# Side-chain replacements in a nanobody against a Sphingomonas MPN domain protein

The site on this MPN domain-containing protein from Sphingomonas posed a mixed chemical problem. Leucines lay among acidic and basic residues, so a binder had to cover nonpolar surface beside charges that are costly to remove from water.

Target sequence: MCHVHGVSSHHLILTGADRKRLQSPEDIRDILDKSFARSAFETIHIFHLDSDRHLLGRSVMGSEHEGEVELPIRRIIGEALELGSSMIVIAHNHPSGDPSPSRADQLATKKLADIARALDIRLLDHMILAGDHSYSFAESGLL

Starting nanobody: QVQLQESGGGLVQPGGSLRLSCAASGTLISSNAMGWYRQAPGKERELVASITRLGRTDYAESVEGRFTISRDNVKNTLYLQMNSLKPEDTAMYYCRDFRTGSWGQGTQVTVSS

A model of the two together, with the target as the first chain:
């Protein structure tokens, strides 16, 4: 279960008491609740990082209603500009248990990556978690 | 080119206060998210306070309620007011411009009796 409320954005700047960088999928999983991958609702987590991959803030978007949550590109970019992010990571879950990206996921991810790059912001990865399975856009060569 | 110069560090007794300054040139701090980091000997640099472009602030748990980040857009200067200082706050303190990733040279804060 996510510790962030509802569908609202929440900007959290973490000092990272024992965490220096978010460099791998395992680092992201350590932040996320174990129930995230098995949640009945789609939620999207956005991790904003400085150029050394220290976490500057995190936002959560999702719905307690059935249905897919669209990637909120305008909000993500707005947050990145406010926080001064050099890098972002996106993680969301698929309640179906199938971590394969939908066509919509693929198109939205490419669009976000292109817009971010034009603003000197790197989308490091988009991860999809589903039960015990996961998919990484970066590892699949789609970024 | 962005340049950041910290000042205001020094030796202070536990419970004392210091105000750090970070003078910026080559950028307007009102346009950037900024942060203060610290690095104690033998430890890694950690973020202790930040201020977003829109003025929202955030703090590490270890300094919450004791430190206040602020900026003066006229002087183009970032500040860290440090109150109720503890020996554990002893470190080199750096300001950082998150947009460019630029660091200052640092200012030493030493808290000891």
């Amino acid at each position: 279960m996510c510790h962030v409320h509802g569908v609202s954005s929440h900007h959290l700047i973490l000092t990272g008491a024992d965490r220096k960088r978010l460099q791998s999928p395992e680092d992201i999983r350590d932040i996320l609740d174990k129930s995230f991958a098995r949640s009945a609702f789609e939620t999207i987590h956005i991790f904003h990082l400085d150029s050394d991959r220290h976490l500057l803030g995190r936002s959560v978007m999702g719905s307690e209603h059935e249905g897919e949550v669209e990637l909120p590109i305008r909000r993500i970019i707005g947050e990145a500009l406010e926080l001064g992010s050099s890098m972002i990571v996106i993680a969301h879950n698929h309640p179906s248990g199938d971590p394969s990206p939908s066509r919509a996921d693929q198109l939205a991810t490419k669009k976000l990556a292109d817009i971010a790059r034009a603003l000197d912001i790197r989308l490091l990865d988009h991860m999809i978690l589903a039960g015990d399975h996961s998919y990484s856009f970066a590892e699949s060569g789609l970024l | 080119q962005v340049q950041l110069q910290e000042s205001g560090g020094g030796l202070v007794q536990p419970g004392g206060s210091l105000r750090l300054s970070c003078a910026a040139s080559g950028t307007l701090i009102s346009s950037n998210a900024m942060g203060w980091y610290r690095q104690a000997p033998g430890k890694e640099r950690e973020l202790v306070a930040s201020i977003t472009r829109l003025g929202r602030t955030d703090y590490a748990e270890s300094v919450e309620g004791r430190f206040t980040i602020s900026r003066d857009n006229v002087k183009n200067t970032l500040y860290l007011q440090m109150n109720s200082l503890k020996p554990e706050d002893t470190a080199m303190y750096y300001c950082r411009d998150f947009r460019t990733g630029s660091w200052g040279q640092g200012t030493q804060v030493t808290v000891s009796s």

All structures and outcomes were computed rather than measured, with each effect judged by comparing predicted interfaces. Residues are numbered sequentially along each chain, not by an antibody convention.

## Tyr59 to Met and Phe98 to Ile

The binder's Tyr59, in CDR2, had no steady target contact, while Phe98, in CDR3, rested against the target's Leu56 and Gly84. Predicted affinity rose with the double replacement, and this mutant became the running best.

Ile98 kept both contacts, and Met59 grazed the target's Gly16. The target's Arg19 also gained packing from the binder's Leu47 and a salt bridge with Asp58. The binder may have settled more closely, although neither replacement could be credited alone.

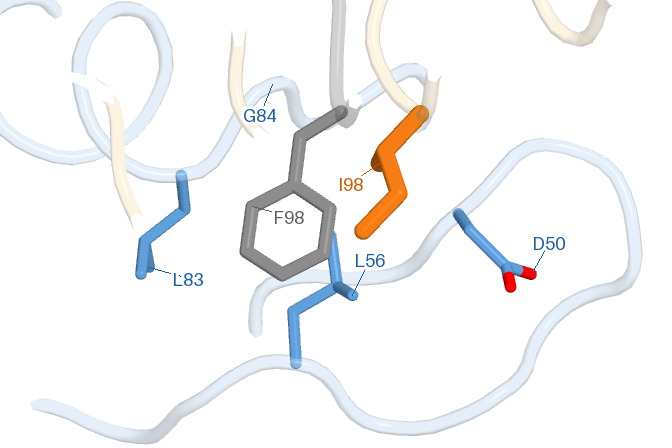
Phe98 to Ile, with the old side chain gray, the new one orange, and target Asp50, Leu56, Leu83 and Gly84 blue. Only one of the repeated predictions is pictured each time, with dashes for its possible hydrogen bonds; some don't hold up in repeat predictions, and the text doesn't count them.

## Arg53 to Ile

Arg53, in CDR2, lay against the target's Glu82, and their backbones shared a hydrogen bond. Isoleucine was predicted to be tolerated without benefit, so the running best stood. Ile53 only brushed the target's Leu81 and Glu82, suggesting that a positive charge was dispensable here.

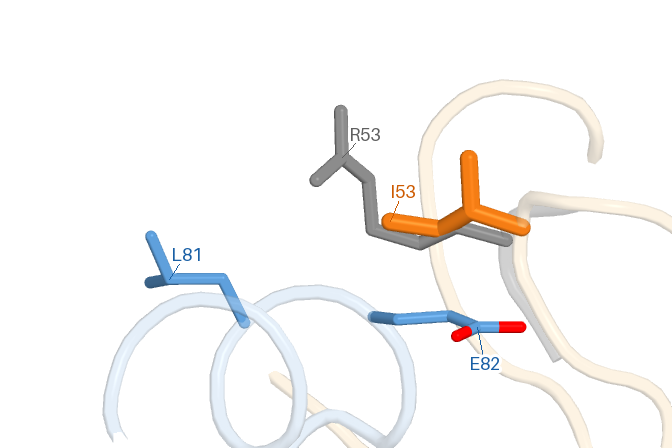
Arg53 to Ile beside target Leu81 and Glu82.

## Arg56 to Phe

Arg56, also in CDR2, formed a salt bridge with the target's Glu82. Phenylalanine brought a large predicted loss and was discarded. The mutant could not be placed with confidence, plausibly because a neutral ring cannot balance a carboxylate's charge.

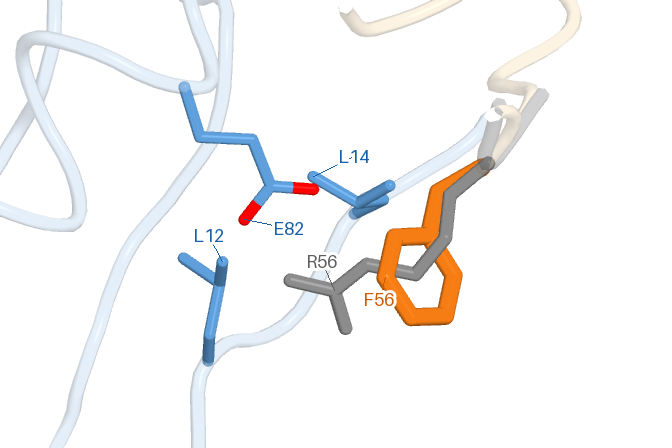
Arg56 to Phe, overlaid on the earlier pose, with target Leu12, Leu14 and Glu82.

## Met59 to Phe and Ile98 to Gln

The binder's Met59 lightly touched the target's Gly16, and Ile98 packed against its Leu56 and Gly84. Predicted binding was weaker with this pair, which was not kept.

Phe59 skimmed the target's Gly16 and Arg19, while Gln98 retained Gly84 but lost Leu56. A polar amide probably suited that leucine poorly, though position 59 may also have contributed.

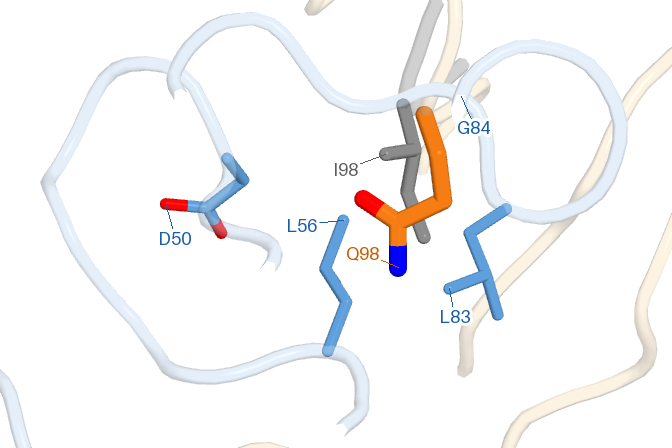
Ile98 to Gln with target Asp50, Leu56, Leu83 and Gly84.

## Arg53 to Trp

Tryptophan replaced the binder's Arg53, which met the target's Glu82 through packing and a backbone hydrogen bond. Predicted affinity fell sharply, and arginine stayed. No reliable binding mode emerged; since isoleucine had been tolerated, the bulk of the indole was a likelier cause than the lost charge.

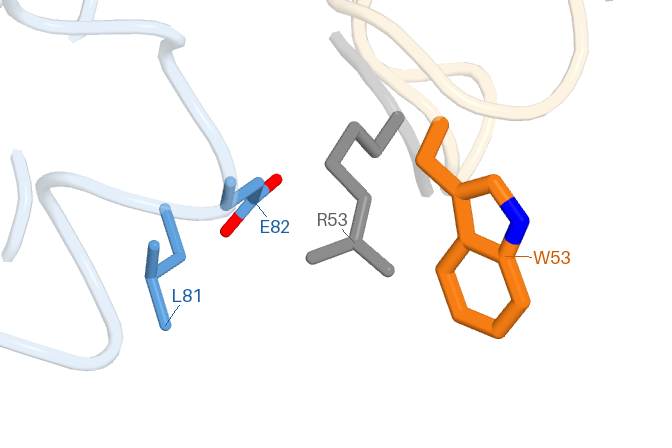
Arg53 to Trp, overlaid on the earlier pose, with target Leu81 and Glu82.

## Arg99 to Met

Arg99, in CDR3, made only marginal contact with the target's Gly84. Methionine was predicted to be severely damaging and was rejected. The binder's placement became uncertain, a result that so slight a contact did not explain.

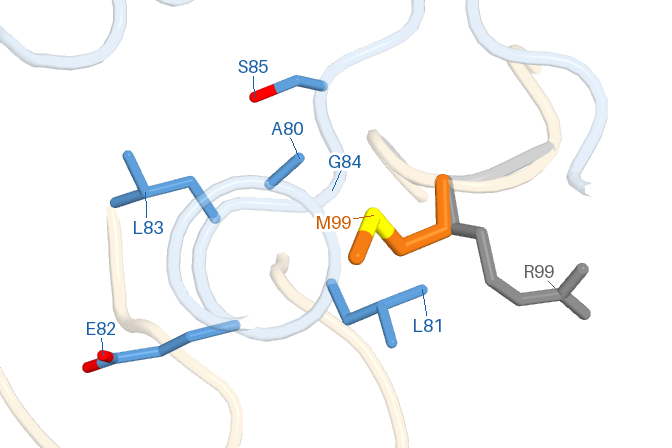
Arg99 to Met, overlaid on the earlier pose, with target Ala80 through Ser85.

## Arg96 to Leu

Arg96, in CDR3, formed salt bridges with Asp50 and Asp52 in a target loop and hydrogen-bonded to the intervening Ser51. With leucine, predicted binding was far weaker, leaving the running best unchanged. No convincing complex was modelled, presumably because a hydrocarbon side chain could supply none of these polar interactions.

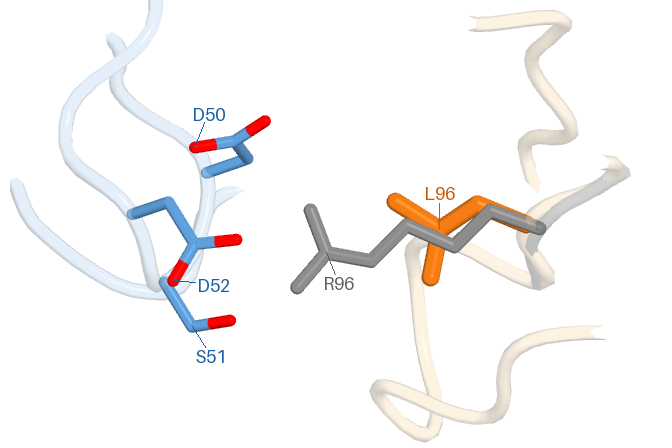
Arg96 to Leu, overlaid on the earlier pose, with target Asp50, Ser51 and Asp52.

## Ile98 to Leu

The binder's Ile98, seated against the target's Leu56 and Gly84, was exchanged for its isomer. A large predicted loss followed, and isoleucine was retained.

The mutant had no dependable pose. Moving the branch point may have spoiled the fit, but phenylalanine and glutamine had both been accommodated, so the severity remained unexplained.

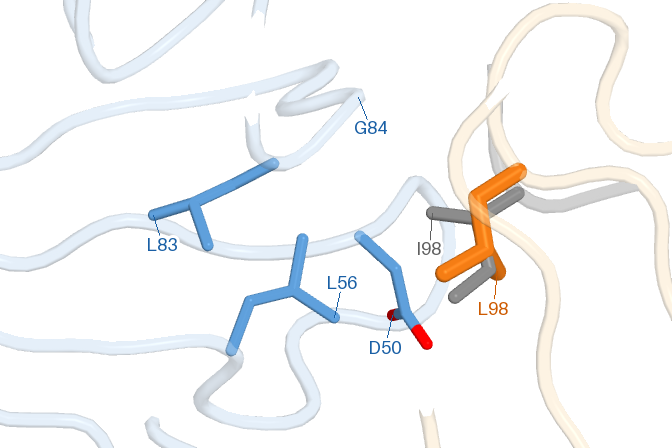
Ile98 to Leu, overlaid on the earlier pose, with target Asp50, Leu56, Leu83 and Gly84.

## Thr52 to Leu

Thr52, in CDR2, both hydrogen-bonded to and packed against the target's Glu82. Predicted affinity dropped steeply with leucine, which was set aside. No trustworthy arrangement was found, probably because leucine removed the hydroxyl and pushed nonpolar bulk toward the glutamate.

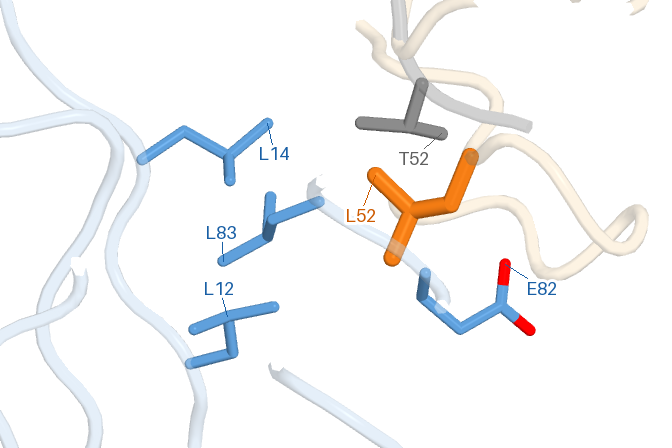
Thr52 to Leu with target Leu12, Leu14, Glu82 and Leu83.

## Arg96 to Tyr

Tyrosine took the place of the binder's Arg96, the partner of the target's Asp50, Ser51 and Asp52. This replacement was predicted to be highly damaging and was not adopted. The complex could not be modelled confidently. Tyrosine can donate a hydrogen bond but, like leucine, is neutral, suggesting that the acidic loop needed a positive charge.

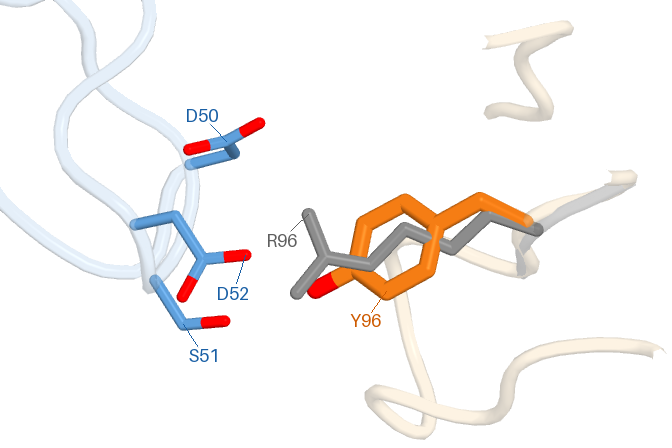
Arg96 to Tyr, overlaid on the earlier pose, with target Asp50, Ser51 and Asp52.

## Asp58 to Gly

Asp58, in CDR2, engaged another target loop, packing against Leu14, hydrogen-bonding to the Thr15 backbone and forming a salt bridge with Arg19. Removing its side chain gave a large predicted gain and a new running best.

Gly58 kept only faint contact with those residues. Elsewhere, however, the binder's Met59 gained a backbone hydrogen bond with the target's Gly16, and its Glu64 and Thr52 packed against the target's Thr15 and Leu83, respectively. A small, flexible glycine may have allowed a closer approach that outweighed the lost interactions.

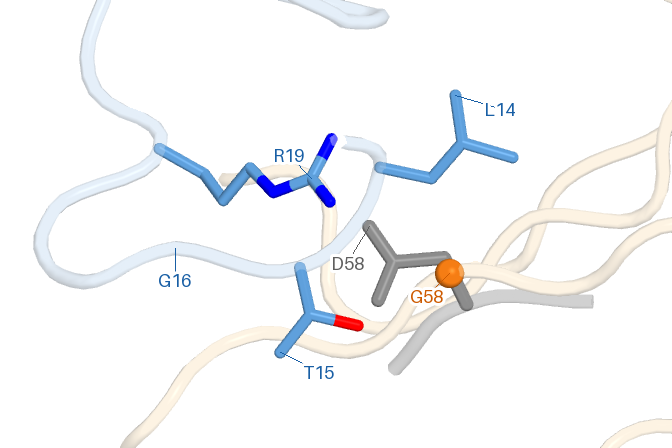
Asp58 to Gly with target Leu14, Thr15, Gly16 and Arg19.

## Arg53 to Ile alongside Gly58

The binder's Arg53, still packed against and backbone-bonded to the target's Glu82, was again replaced by isoleucine. This time the replacement was predicted to be advantageous and joined the running best.

Ile53 now preserved both interactions. Because the two isoleucine mutants differed only at position 58, glycine there had probably shifted the pose to one that suited the shorter side chain.

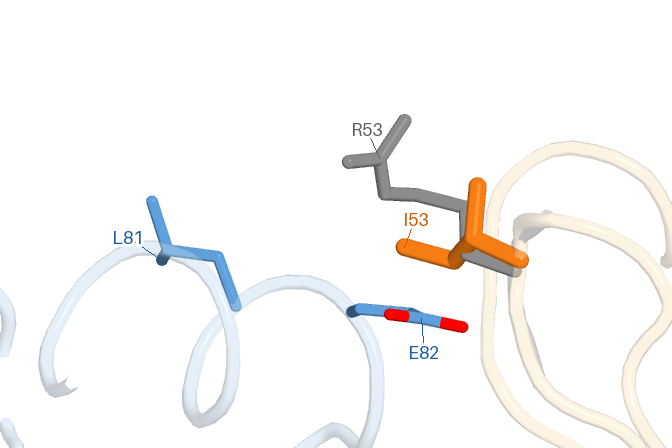
Arg53 to Ile with target Leu81 and Glu82.

## Thr52 to Asp and Arg56 to Gly

The binder's Thr52 hydrogen-bonded to the target's Glu82 and packed against it and Leu83, while Arg56 supplied the salt bridge to Glu82. Replacing both made predicted binding much weaker, and neither change was kept.

No well-defined pose remained. Adding an acid near Glu82 while removing its countercharge likely caused repulsion, although the two effects could not be separated.

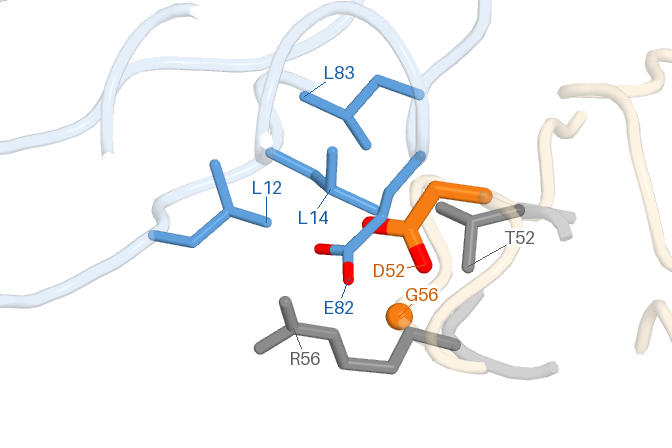
Thr52 to Asp and Arg56 to Gly with target Leu12, Leu14, Glu82 and Leu83.

## Ala33 to Asn

Ala33, in CDR1, sat against Leu83 of the target helix. Asparagine incurred a heavy predicted loss and was dropped. The binder's position was left in doubt, perhaps because a larger, polar group could not fit against the leucine.

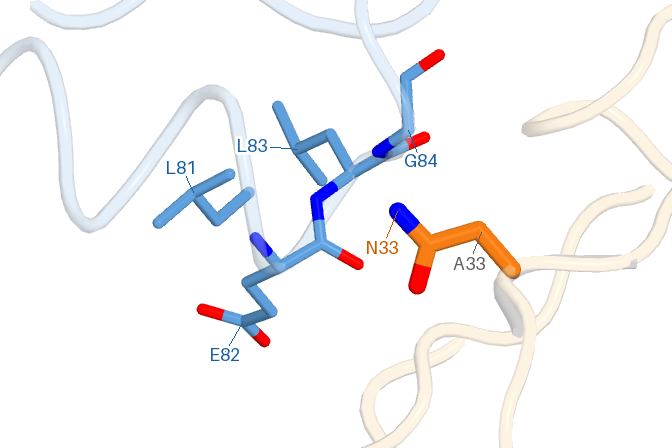
Ala33 to Asn, overlaid on the earlier pose, with target Leu81 through Gly84.

## Ile29 to Val

Ile29, in CDR1, had no persistent contact with the target. Predicted affinity was essentially unchanged by valine, and the running best kept isoleucine. Val29 likewise made no steady contact, consistent with a position outside the interface.

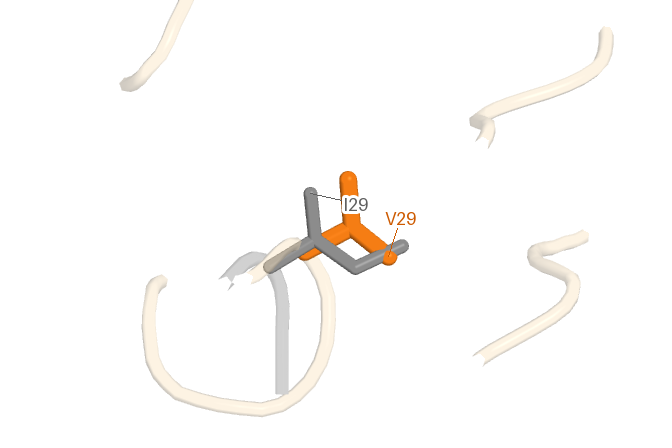
Ile29 to Val, with no target residue close enough to be drawn.

## The resulting design and the target's preferences

The overall best combined Arg53 to Ile, Asp58 to Gly, Tyr59 to Met and Phe98 to Ile. Its interface was modelled confidently, and predicted binding was far stronger than at the start.

Final sequence: QVQLQESGGGLVQPGGSLRLSCAASGTLISSNAMGWYRQAPGKERELVASITILGRTGMAESVEGRFTISRDNVKNTLYLQMNSLKPEDTAMYYCRDIRTGSWGQGTQVTVSS

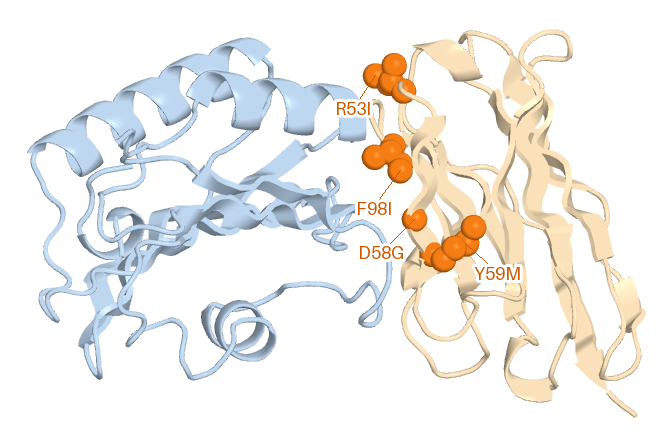
The final complex, with the target pale blue, the binder pale orange and side chains differing from the start as orange spheres.

The predictions favored a binder that met both acidic regions of the site: Arg96 for the target's Asp50 and Asp52, and Arg56 with the Thr52 hydroxyl for its Glu82. They also favored compact nonpolar partners for the target's leucines, with Ala33 against Leu83 and Ile98 against Leu56. Glycine was preferred at binder position 58, beside the target's Leu14 to Arg19 loop, and with it in place isoleucine was preferred at 53.

On the binder, the predictions argued against neutral replacements for Arg56, Arg96 or the seemingly peripheral Arg99. They also disfavored leucine at 52 or 98, a bulky tryptophan at 53, and a larger, polar side chain at 33.